Nanobody substitutions against a bacterial DsrE family protein

Target, a bacterial DsrE family protein: MEEKQEKIVYFCTSGADNAEKASICFAMANAGMALDMDVKVALQGKAVQLAQKGFTDHVPATGGFPALKKLISDYIAQGGEIHVCKPCMEERNIADSDLIEGAQVTAGGTLNIMAAASDAQMVY

Starting nanobody (VHH): QLQLVESGGGLVQAGGSMRLSCAASGTISSLVMGWHRQAPGKQRELVAKIRGDKTKYDDSVKGRFTISRDNTKNTVYLQMNSLKVEDTAVYYCAAVDLSKGYWAYWGQGTQVTVSS

Predicted starting complex, target first:
């Protein structure tokens, strides 16, 4: 039996409108991966745009963090999960095919289940 | 600023073995160290990482690759056995300083080419 991992869900609700908060979310998610936690990132609201192909190419680095493109790329490279809120995508006319590799579409009810099954939840 | 320098890459036939080394300019004992790789046209992927005595591997390399480190020499190794053409990539040594929370330090990369 494998040792139990701490499970943590990071909810990111900020996109380009607050790139510093979005950066904090992904920096913390990267740190959780580095610590061998079971990490999931959930993107809701404007933050769903962070998972659109090409969107972060033009978001400059802020708050002393590397650019969001790098933070997200590092997270995905480690096998990090990115769950994108389906209703939030629909509101913004984002199709499933518009998402970057490594992001998956997730129903709102599933996000609640993820949060309820985790040991900790952080909202940015 | 920690600097990382990879060595040991080159050309190897499928089924062969190769060992990569990563020399660090400072103490690595408190860091998460890892090897990433990127093949042309593909996303970069973490191949292996080590934190303290704990190791973790991408499923594609489990049983074939072994990450290790020597804290007294500030050096990290990647032993690659049973190499496949699919392992062809540039391999990067990288480190996470946990106070920063992300992969902040990167080597320049070393090419590994596996020929059939």
């Amino acid at each position: 039996m494998e040792e139990k991992q701490e499970k943590i869900v990071y909810f990111c609700t900020s996109g380009a409108d607050n790139a510093e908060k979005a950066s904090i979310c992904f920096a913390m998610a990267n740190a959780g991966m580095a610590l061998d936690m079971d990490v999931k990132v959930a993107l809701q609201g404007k933050a769903v745009q962070l998972a659109q192909k090409g969107f972060t190419d033009h978001v400059p680095a802020t708050g002393g963090f590397p650019a969001l493109k790098k933070l997200i790329s590092d997270y995905i490279a480690q096998g990090g999960e990115i769950h994108v809120c389906k209703p939030c995508m629909e509101e913004r006319n984002i199709a499933d095919s518009d998402l970057i590799e490594g992001a998956q579409v997730t129903a709102g009810g599933t996000l609640n289940i993820m949060a309820a099954a985790s040991d900790a939840q952080m909202v940015y | 600023q920690l600097q990382l320098v990879e060595s040991g890459g080159g050309l190897v036939q499928a089924g062969g073995s190769m060992r990569l080394s990563c020399a660090a300019s400072g103490t690595i004992s408190s860091l998460v160290m890892g090897w990433h790789r990127q093949a042309p046209g593909k996303q970069r992927e973490l191949v292996a990482k080590i934190r303290g005595d704990k190791t973790k591997y991408d499923d594609s390399v489990k049983g074939r690759f072994t990450i290790s480190r020597d804290n007294t020499k500030n050096t990290v190794y990647l032993q690659m056995n049973s190499l496949k053409v699919e392992d062809t990539a540039v391999y990067y040594c990288a480190a996470v300083d946990l106070s920063k929370g992300y992969w902040a330090y990167w080597g320049q990369g070393t090419q590994v080419t596996v020929s059939s």

Residues are numbered sequentially along each chain, without an antibody numbering scheme. None of these binders was made or assayed; all structures and outcomes were computed.

The site lay mainly on two helical stretches of the target, around A31 to L35 and K70 to Q78, with neighboring loops. In the starting model, the binder's CDR3 spanned both: V96, L98 and G101 met target A34, L35 and A31 respectively, Y102 lay against target P66 and L71, and W103 against target D74 and Q78. From CDR2, K49 and R51 paired with target D36, and K54 with target E3. Framework residues Q43, R44 and L46 reached target E101, D74 and A77 respectively. Each mutant was made from the current lead, initially the starting nanobody, and compared with it.

1. K56→R in CDR2 left predicted binding about the same and was not kept. The lysine had only grazed target D36, whereas the longer arginine lay against it and formed a salt bridge. Binder K49 and R51 already paired with that aspartate, so another positive charge may have had little to add.

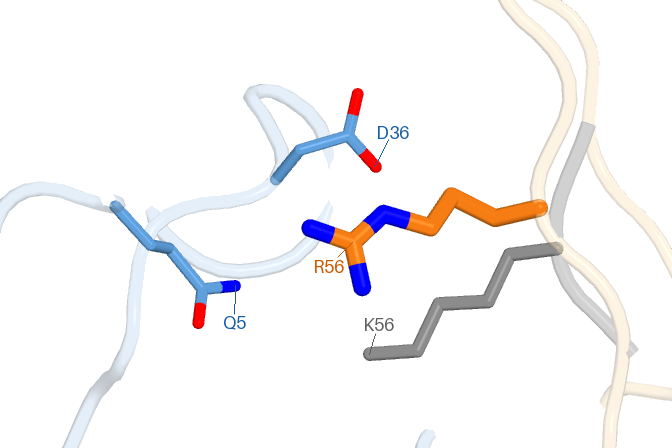
K56→R with target Q5 and D36, the old side chain in gray, the new one in orange and target residues in blue. Only one of the repeated predictions is pictured each time, with dashes for its possible hydrogen bonds; the text goes by what most predictions agree on, which may be fewer bonds.

2. V96→F in CDR3 was predicted to bind far more tightly, and this mutant became the current lead. Valine had reached only target A34, while the phenyl ring covered N30, A31 and A34. Small alanine side chains leave room on a helix face, and the ring probably filled it. Elsewhere, binder R44 and L98 gained packing against target A77 and A31 respectively, and binder K49 gained a hydrogen bond to the target A34 backbone. The improvement came despite lost hydrogen bonds from binder G101 to target A31 and from binder W103 to target Q78.

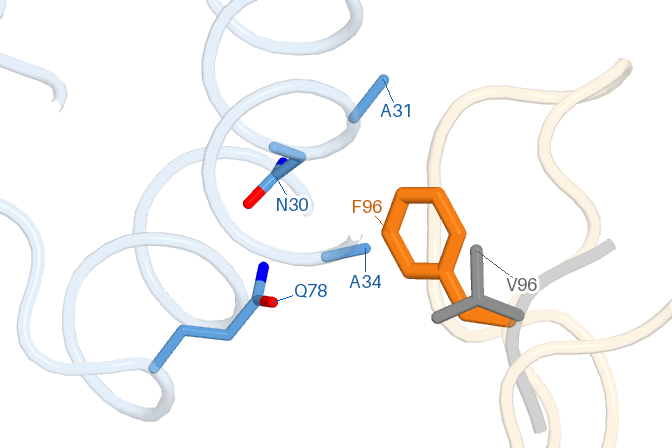
V96→F with target N30, A31, A34 and Q78.

3. V32→I in CDR1 was predicted to be tolerated, with no clear gain, so valine stayed. The extra carbon turned a marginal contact with target A34 into proper packing. Binder F96 already covered that alanine, which may have left little surface to bury.

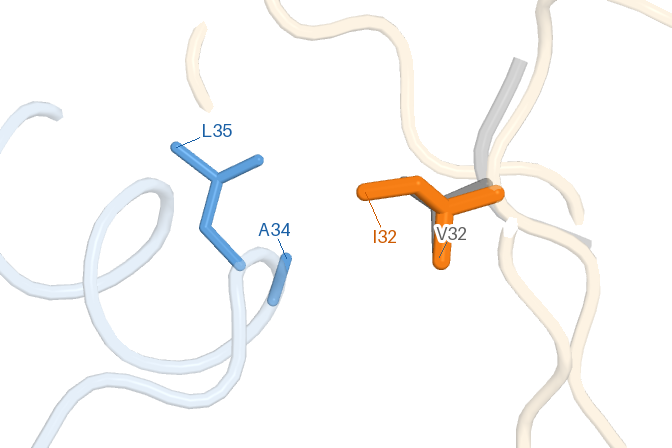
V32→I beside target A34 and L35.

4. G101→K in CDR3 was favored by the calculation and joined F96 in the current lead. Glycine had only skimmed target A27, N30 and L71; lysine lay along A27, M28 and A31. These partners are nonpolar and no salt bridge appeared, suggesting that the hydrocarbon part of the lysine supplied the benefit. Binder L98 gave up its packing against target A31, and binder Y102 its packing against target L71.

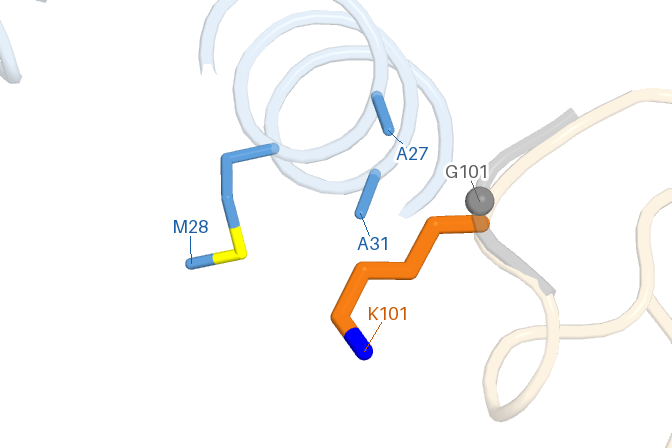
G101→K with target A27, M28 and A31.

5. R51→L in CDR2 was predicted to bind more weakly and was dropped. Arginine had packed against target L35, hydrogen-bonded to its backbone and formed a salt bridge with target D36. Leucine, whose side chain can make neither polar interaction, scarcely reached L35. The salt bridge from binder K49 to D36 also disappeared, and a new one from binder K56 apparently did not make up for the losses.

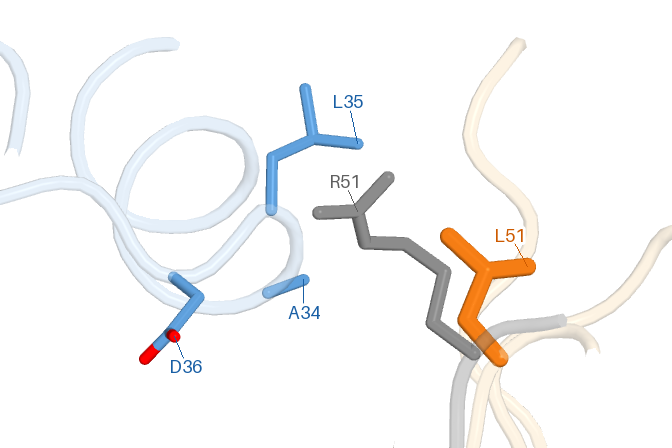
R51→L near target A34, L35 and D36.

6. V32→I, now in the lead carrying K101, again made little difference in silico and was not retained. Isoleucine closed the gap to target A34 as before, while binder R51 lost its hydrogen bond to the target L35 backbone. The changes may have offset each other, although the substitution had also been neutral without that loss.

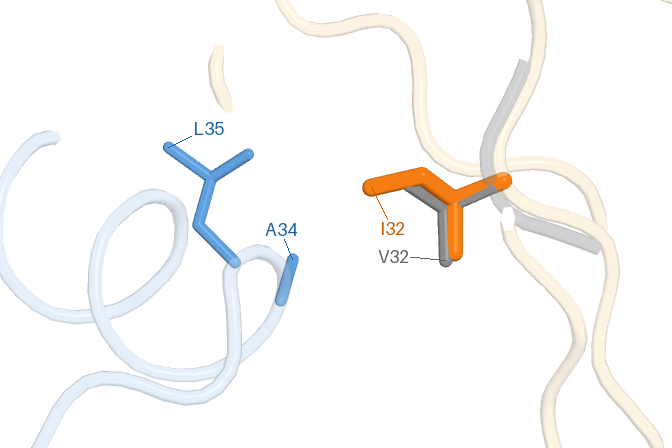
V32→I with target A34 and L35.

7. K54→R in CDR2 was neither favored nor disfavored by the calculation, and lysine remained. Both side chains formed a salt bridge with target E3. Exchanging an amine for a guanidinium group preserved the charge and brought no new partner, consistent with the unchanged result.

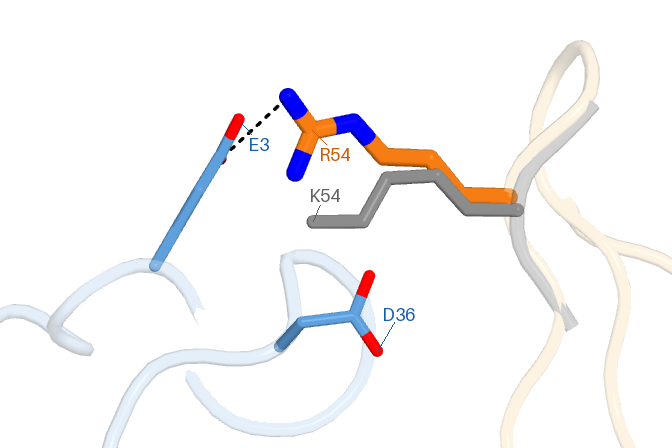
K54→R with target E3 and D36.

8. K56→R, repeated with F96 and K101 present, was predicted to bind about as tightly as the current lead, which stayed in place. Lysine sat at the fringe of target Q5 and D36, and arginine again added packing and a salt bridge with D36. As in the first mutant, a plausible new ion pair did not amount to a better design.

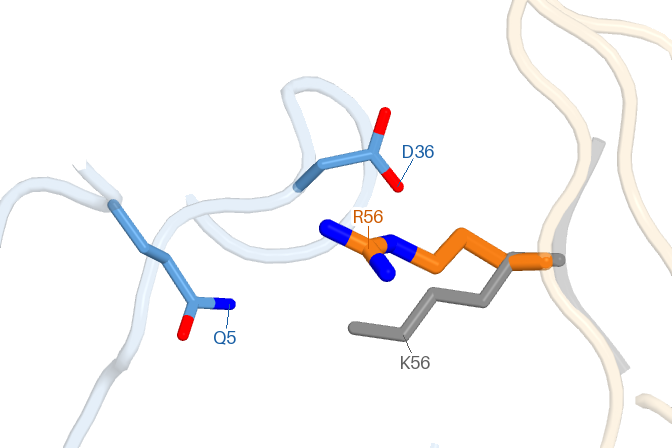
K56→R beside target Q5 and D36.

9. F96→L was predicted to destabilize the complex greatly, so phenylalanine was kept. Leucine held on to target A34 but did not cover N30 or A31. The contacts of binder R44 with target A77 and binder K49 with the target A34 backbone, which had arrived with the ring, left with it. New contacts from binder R51, L98 and Y102 did not compensate. Hydrophobicity alone seemed insufficient here without the ring's reach and flat face.

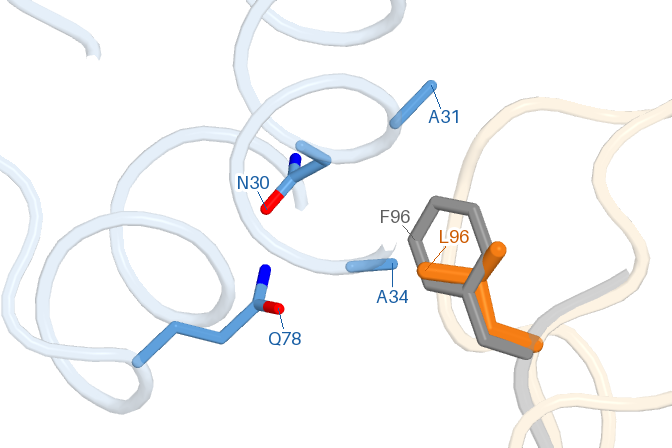
F96→L with target N30, A31, A34 and Q78.

10. W103→D in CDR3 was strongly disfavored by the calculation and discarded. Tryptophan had rested on target D74 and Q78, with a backbone hydrogen bond to target K70. Aspartate exchanged these for a salt bridge with K70. The framework suffered too: binder R44 lost its bonds to target S73 and D74, and binder L46 its backbone pairing with target A77. Although binder H36, K49 and K56 gained contacts, the pattern suggested that the indole had also helped seat the framework against this helix.

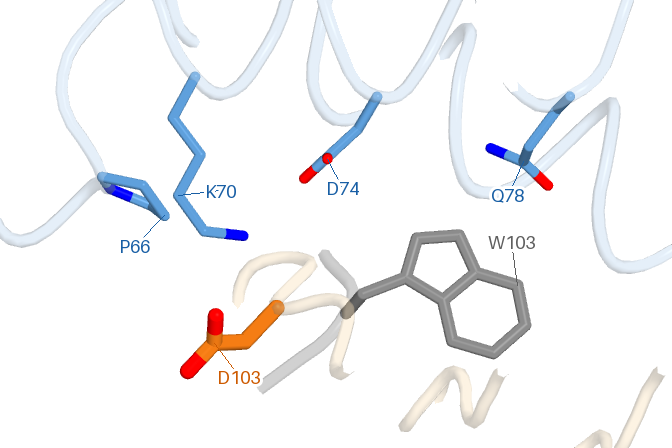
W103→D with target P66, K70, D74 and Q78.

11. F96→V, a return to the starting residue, underperformed severely in silico and was not adopted. The mutant could not be placed reliably on the target, so its contacts were unknown. Removing the ring from target N30, A31 and A34 was the likely cause, in line with the leucine result.

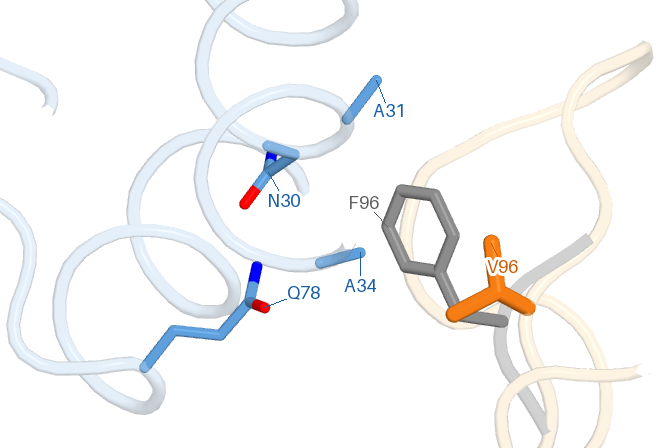
F96→V laid onto the earlier design's pose, with target N30, A31, A34 and Q78.

12. Y102→M in CDR3 was predicted to weaken binding, and the current lead was unchanged. Tyrosine had lain against target P66 and K70, but methionine retained only P66. The neighboring binder W103 also lost its backbone hydrogen bond to K70. A narrow, flexible chain probably bridged the target's loop and helix less well than an aromatic ring.

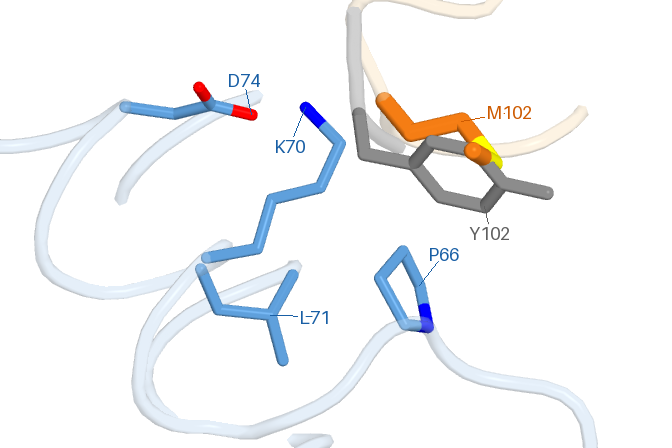
Y102→M near target P66, K70, L71 and D74.

13. W103→N was predicted to be highly damaging and was set aside. Asparagine merely brushed target P66, abandoning the tryptophan's contacts with K70, D74 and Q78. Binder R44 and L46 lost the same bonds as in the aspartate mutant, and new contacts from binder K56 to target D36 and binder F96 to target Q78 did not rescue it. Because asparagine is neutral, loss of the large ring explained both results better than negative charge did.

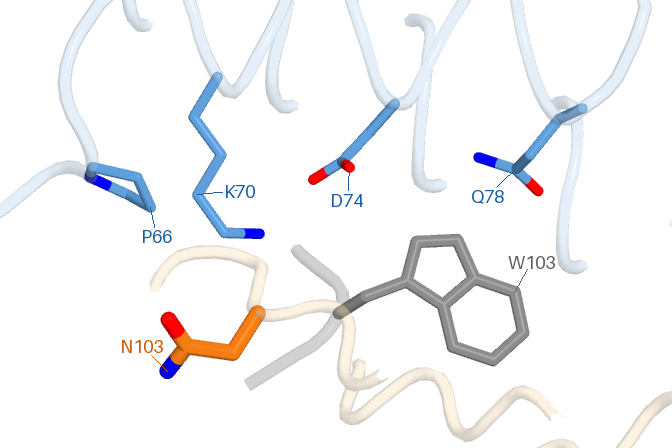
W103→N with target P66, K70, D74 and Q78.

14. Y102→W was predicted to stabilize the complex, giving a new current lead with F96, K101 and W102. Tryptophan kept the tyrosine's packing against target P66 and K70 and extended it to F65 and L71. The larger ring system probably buried more of the hydrophobic patch where this loop met the helix.

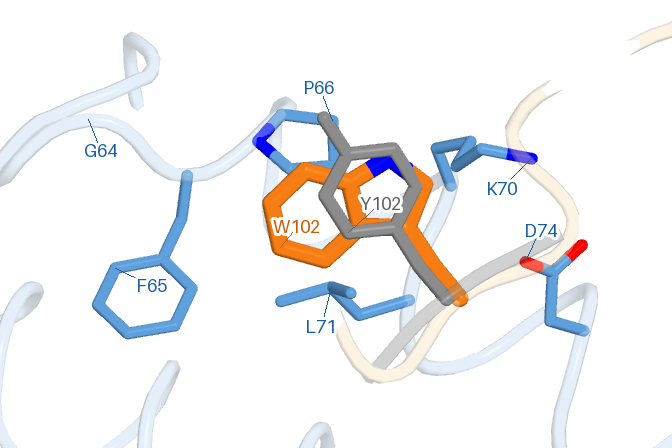
Y102→W with target G64, F65, P66, K70, L71 and D74.

15. W103→H was predicted to bind far more weakly, so tryptophan stayed. Its packing against target D74 and Q78 and its backbone hydrogen bonds to K70 and D74 vanished, and histidine found no lasting partner. The binder shifted, its Q43 losing packing with target E101 and its R44 a hydrogen bond to target S73, while its K49, F96 and L98 picked up contacts. A smaller, more polar aromatic ring apparently could not stand in for the indole.

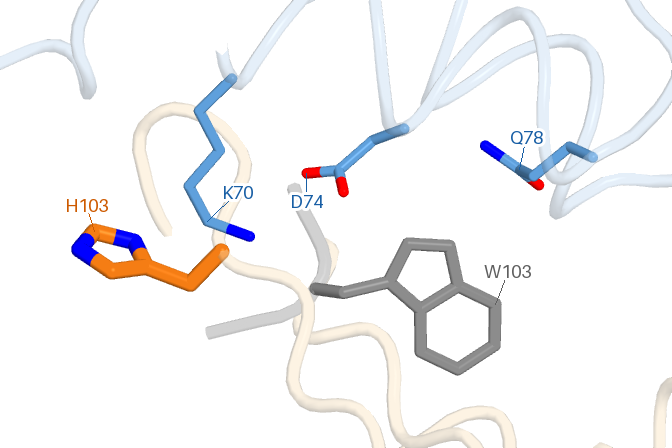
W103→H with target K70, D74 and Q78.

16. K101→G was disfavored by the calculation, and lysine was retained. Without the side chain, packing along target A27, M28 and A31 gave way to faint contacts with A27, N30 and L71. This reversal of the fourth mutant indicated that lysine still contributed with W102 beside it.

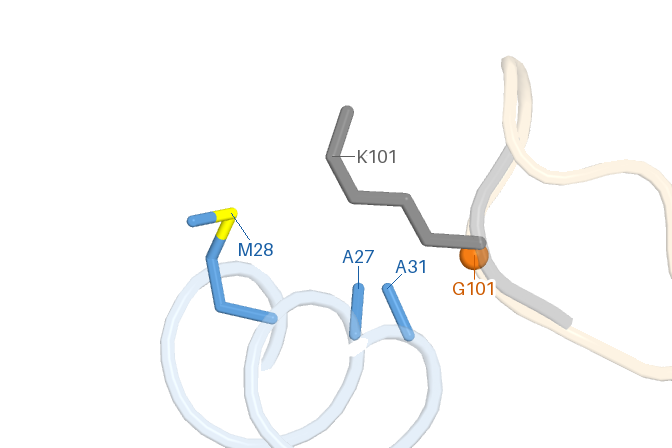
K101→G beside target A27, M28 and A31.

17. W102→L underperformed the current lead in silico and was not carried forward. Leucine kept target P66 but lost F65, K70 and L71. Binder W103 also lost its backbone hydrogen bonds to target K70 and D74, and binder K49 its bond to the target A34 backbone. Together with the methionine result, this suggested that a broad ring at 102 both covered the patch and steadied the adjacent backbone.

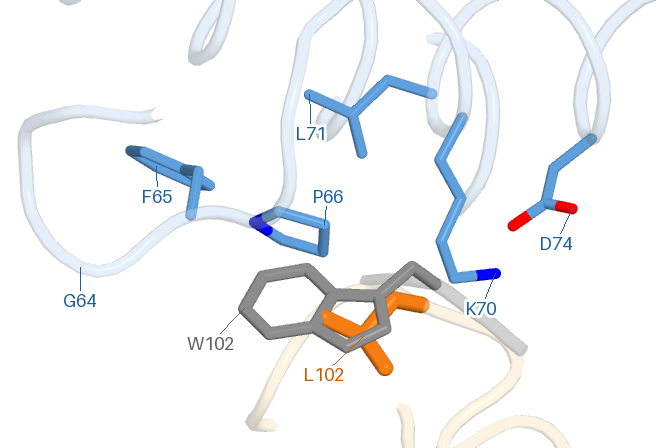
W102→L with target G64, F65, P66, K70, L71 and D74.

18. F96→V, this time with W102 present, was again predicted to be very damaging and was dropped. No dependable model of the complex emerged from which to read new contacts. The extra packing at binder position 102 apparently could not replace the ring over target N30, A31 and A34.

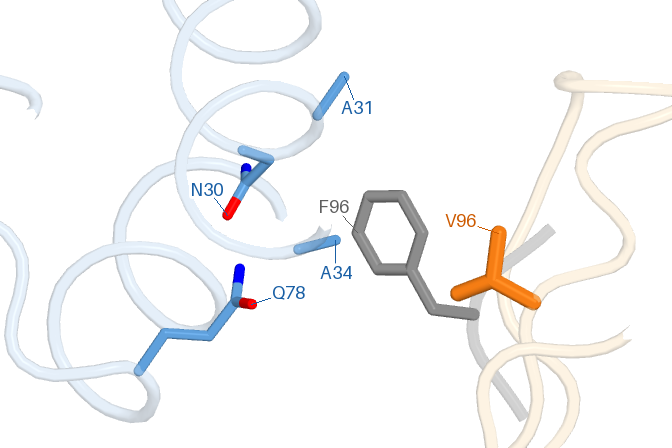
F96→V superposed on the earlier design's pose, with target N30, A31, A34 and Q78.

19. W103→A was predicted to destabilize the complex severely and was not kept. Cut back to a methyl group, the residue lost its hold on target K70, D74 and Q78 and made no persistent contact. As with histidine, the binder moved and its Q43 and R44 lost contacts. New ones, including a hydrogen bond from binder K101 to the target G63 backbone, did not offset the missing indole.

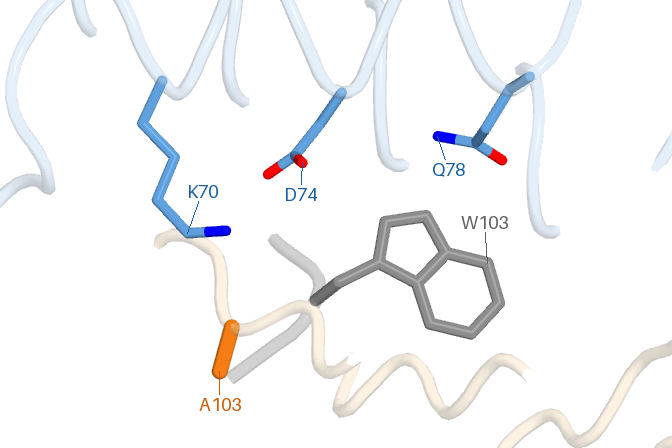
W103→A with target K70, D74 and Q78.

The best design overall was mutant 14, carrying V96→F, G101→K and Y102→W. It was predicted to bind far more tightly than the starting nanobody, and its interface was modelled with confidence.

Final sequence: QLQLVESGGGLVQAGGSMRLSCAASGTISSLVMGWHRQAPGKQRELVAKIRGDKTKYDDSVKGRFTISRDNTKNTVYLQMNSLKVEDTAVYYCAAFDLSKKWWAYWGQGTQVTVSS

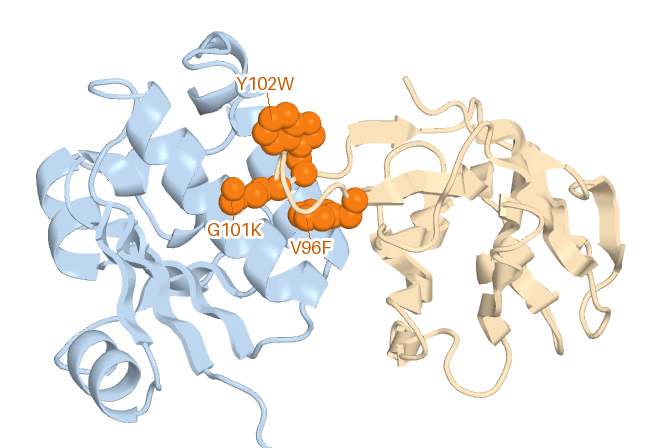
The whole final complex, with the target in pale blue, the binder in pale orange and side chains that differ from the start as orange spheres.

For this target, the predictions favored broad packing from CDR3. Binder positions 96 and 103 were the most sensitive: phenylalanine suited the helix face at target N30, A31 and A34, and tryptophan suited the surface at target D74 and Q78. Binder position 102 did best with tryptophan across target F65, P66, K70 and L71, ahead of tyrosine. At binder position 101, lysine lying along target A27, M28 and A31 was preferred to glycine, the only alternative tried. Around this core, arginine at binder position 51 was favored for the polar edge at target D36, while framework R44 and L46, never varied, lay against the target helix from S73 to Q78.

The predictions argued against smaller aliphatic residues at binder position 96, leucine or methionine at 102, leucine at 51, and every replacement tried at 103, even one that made a salt bridge. Arginine at 54 or 56 and isoleucine at 32 were tolerated but brought no clear gain. Every predicted improvement came from a larger CDR3 side chain covering more of the target's largely nonpolar surface.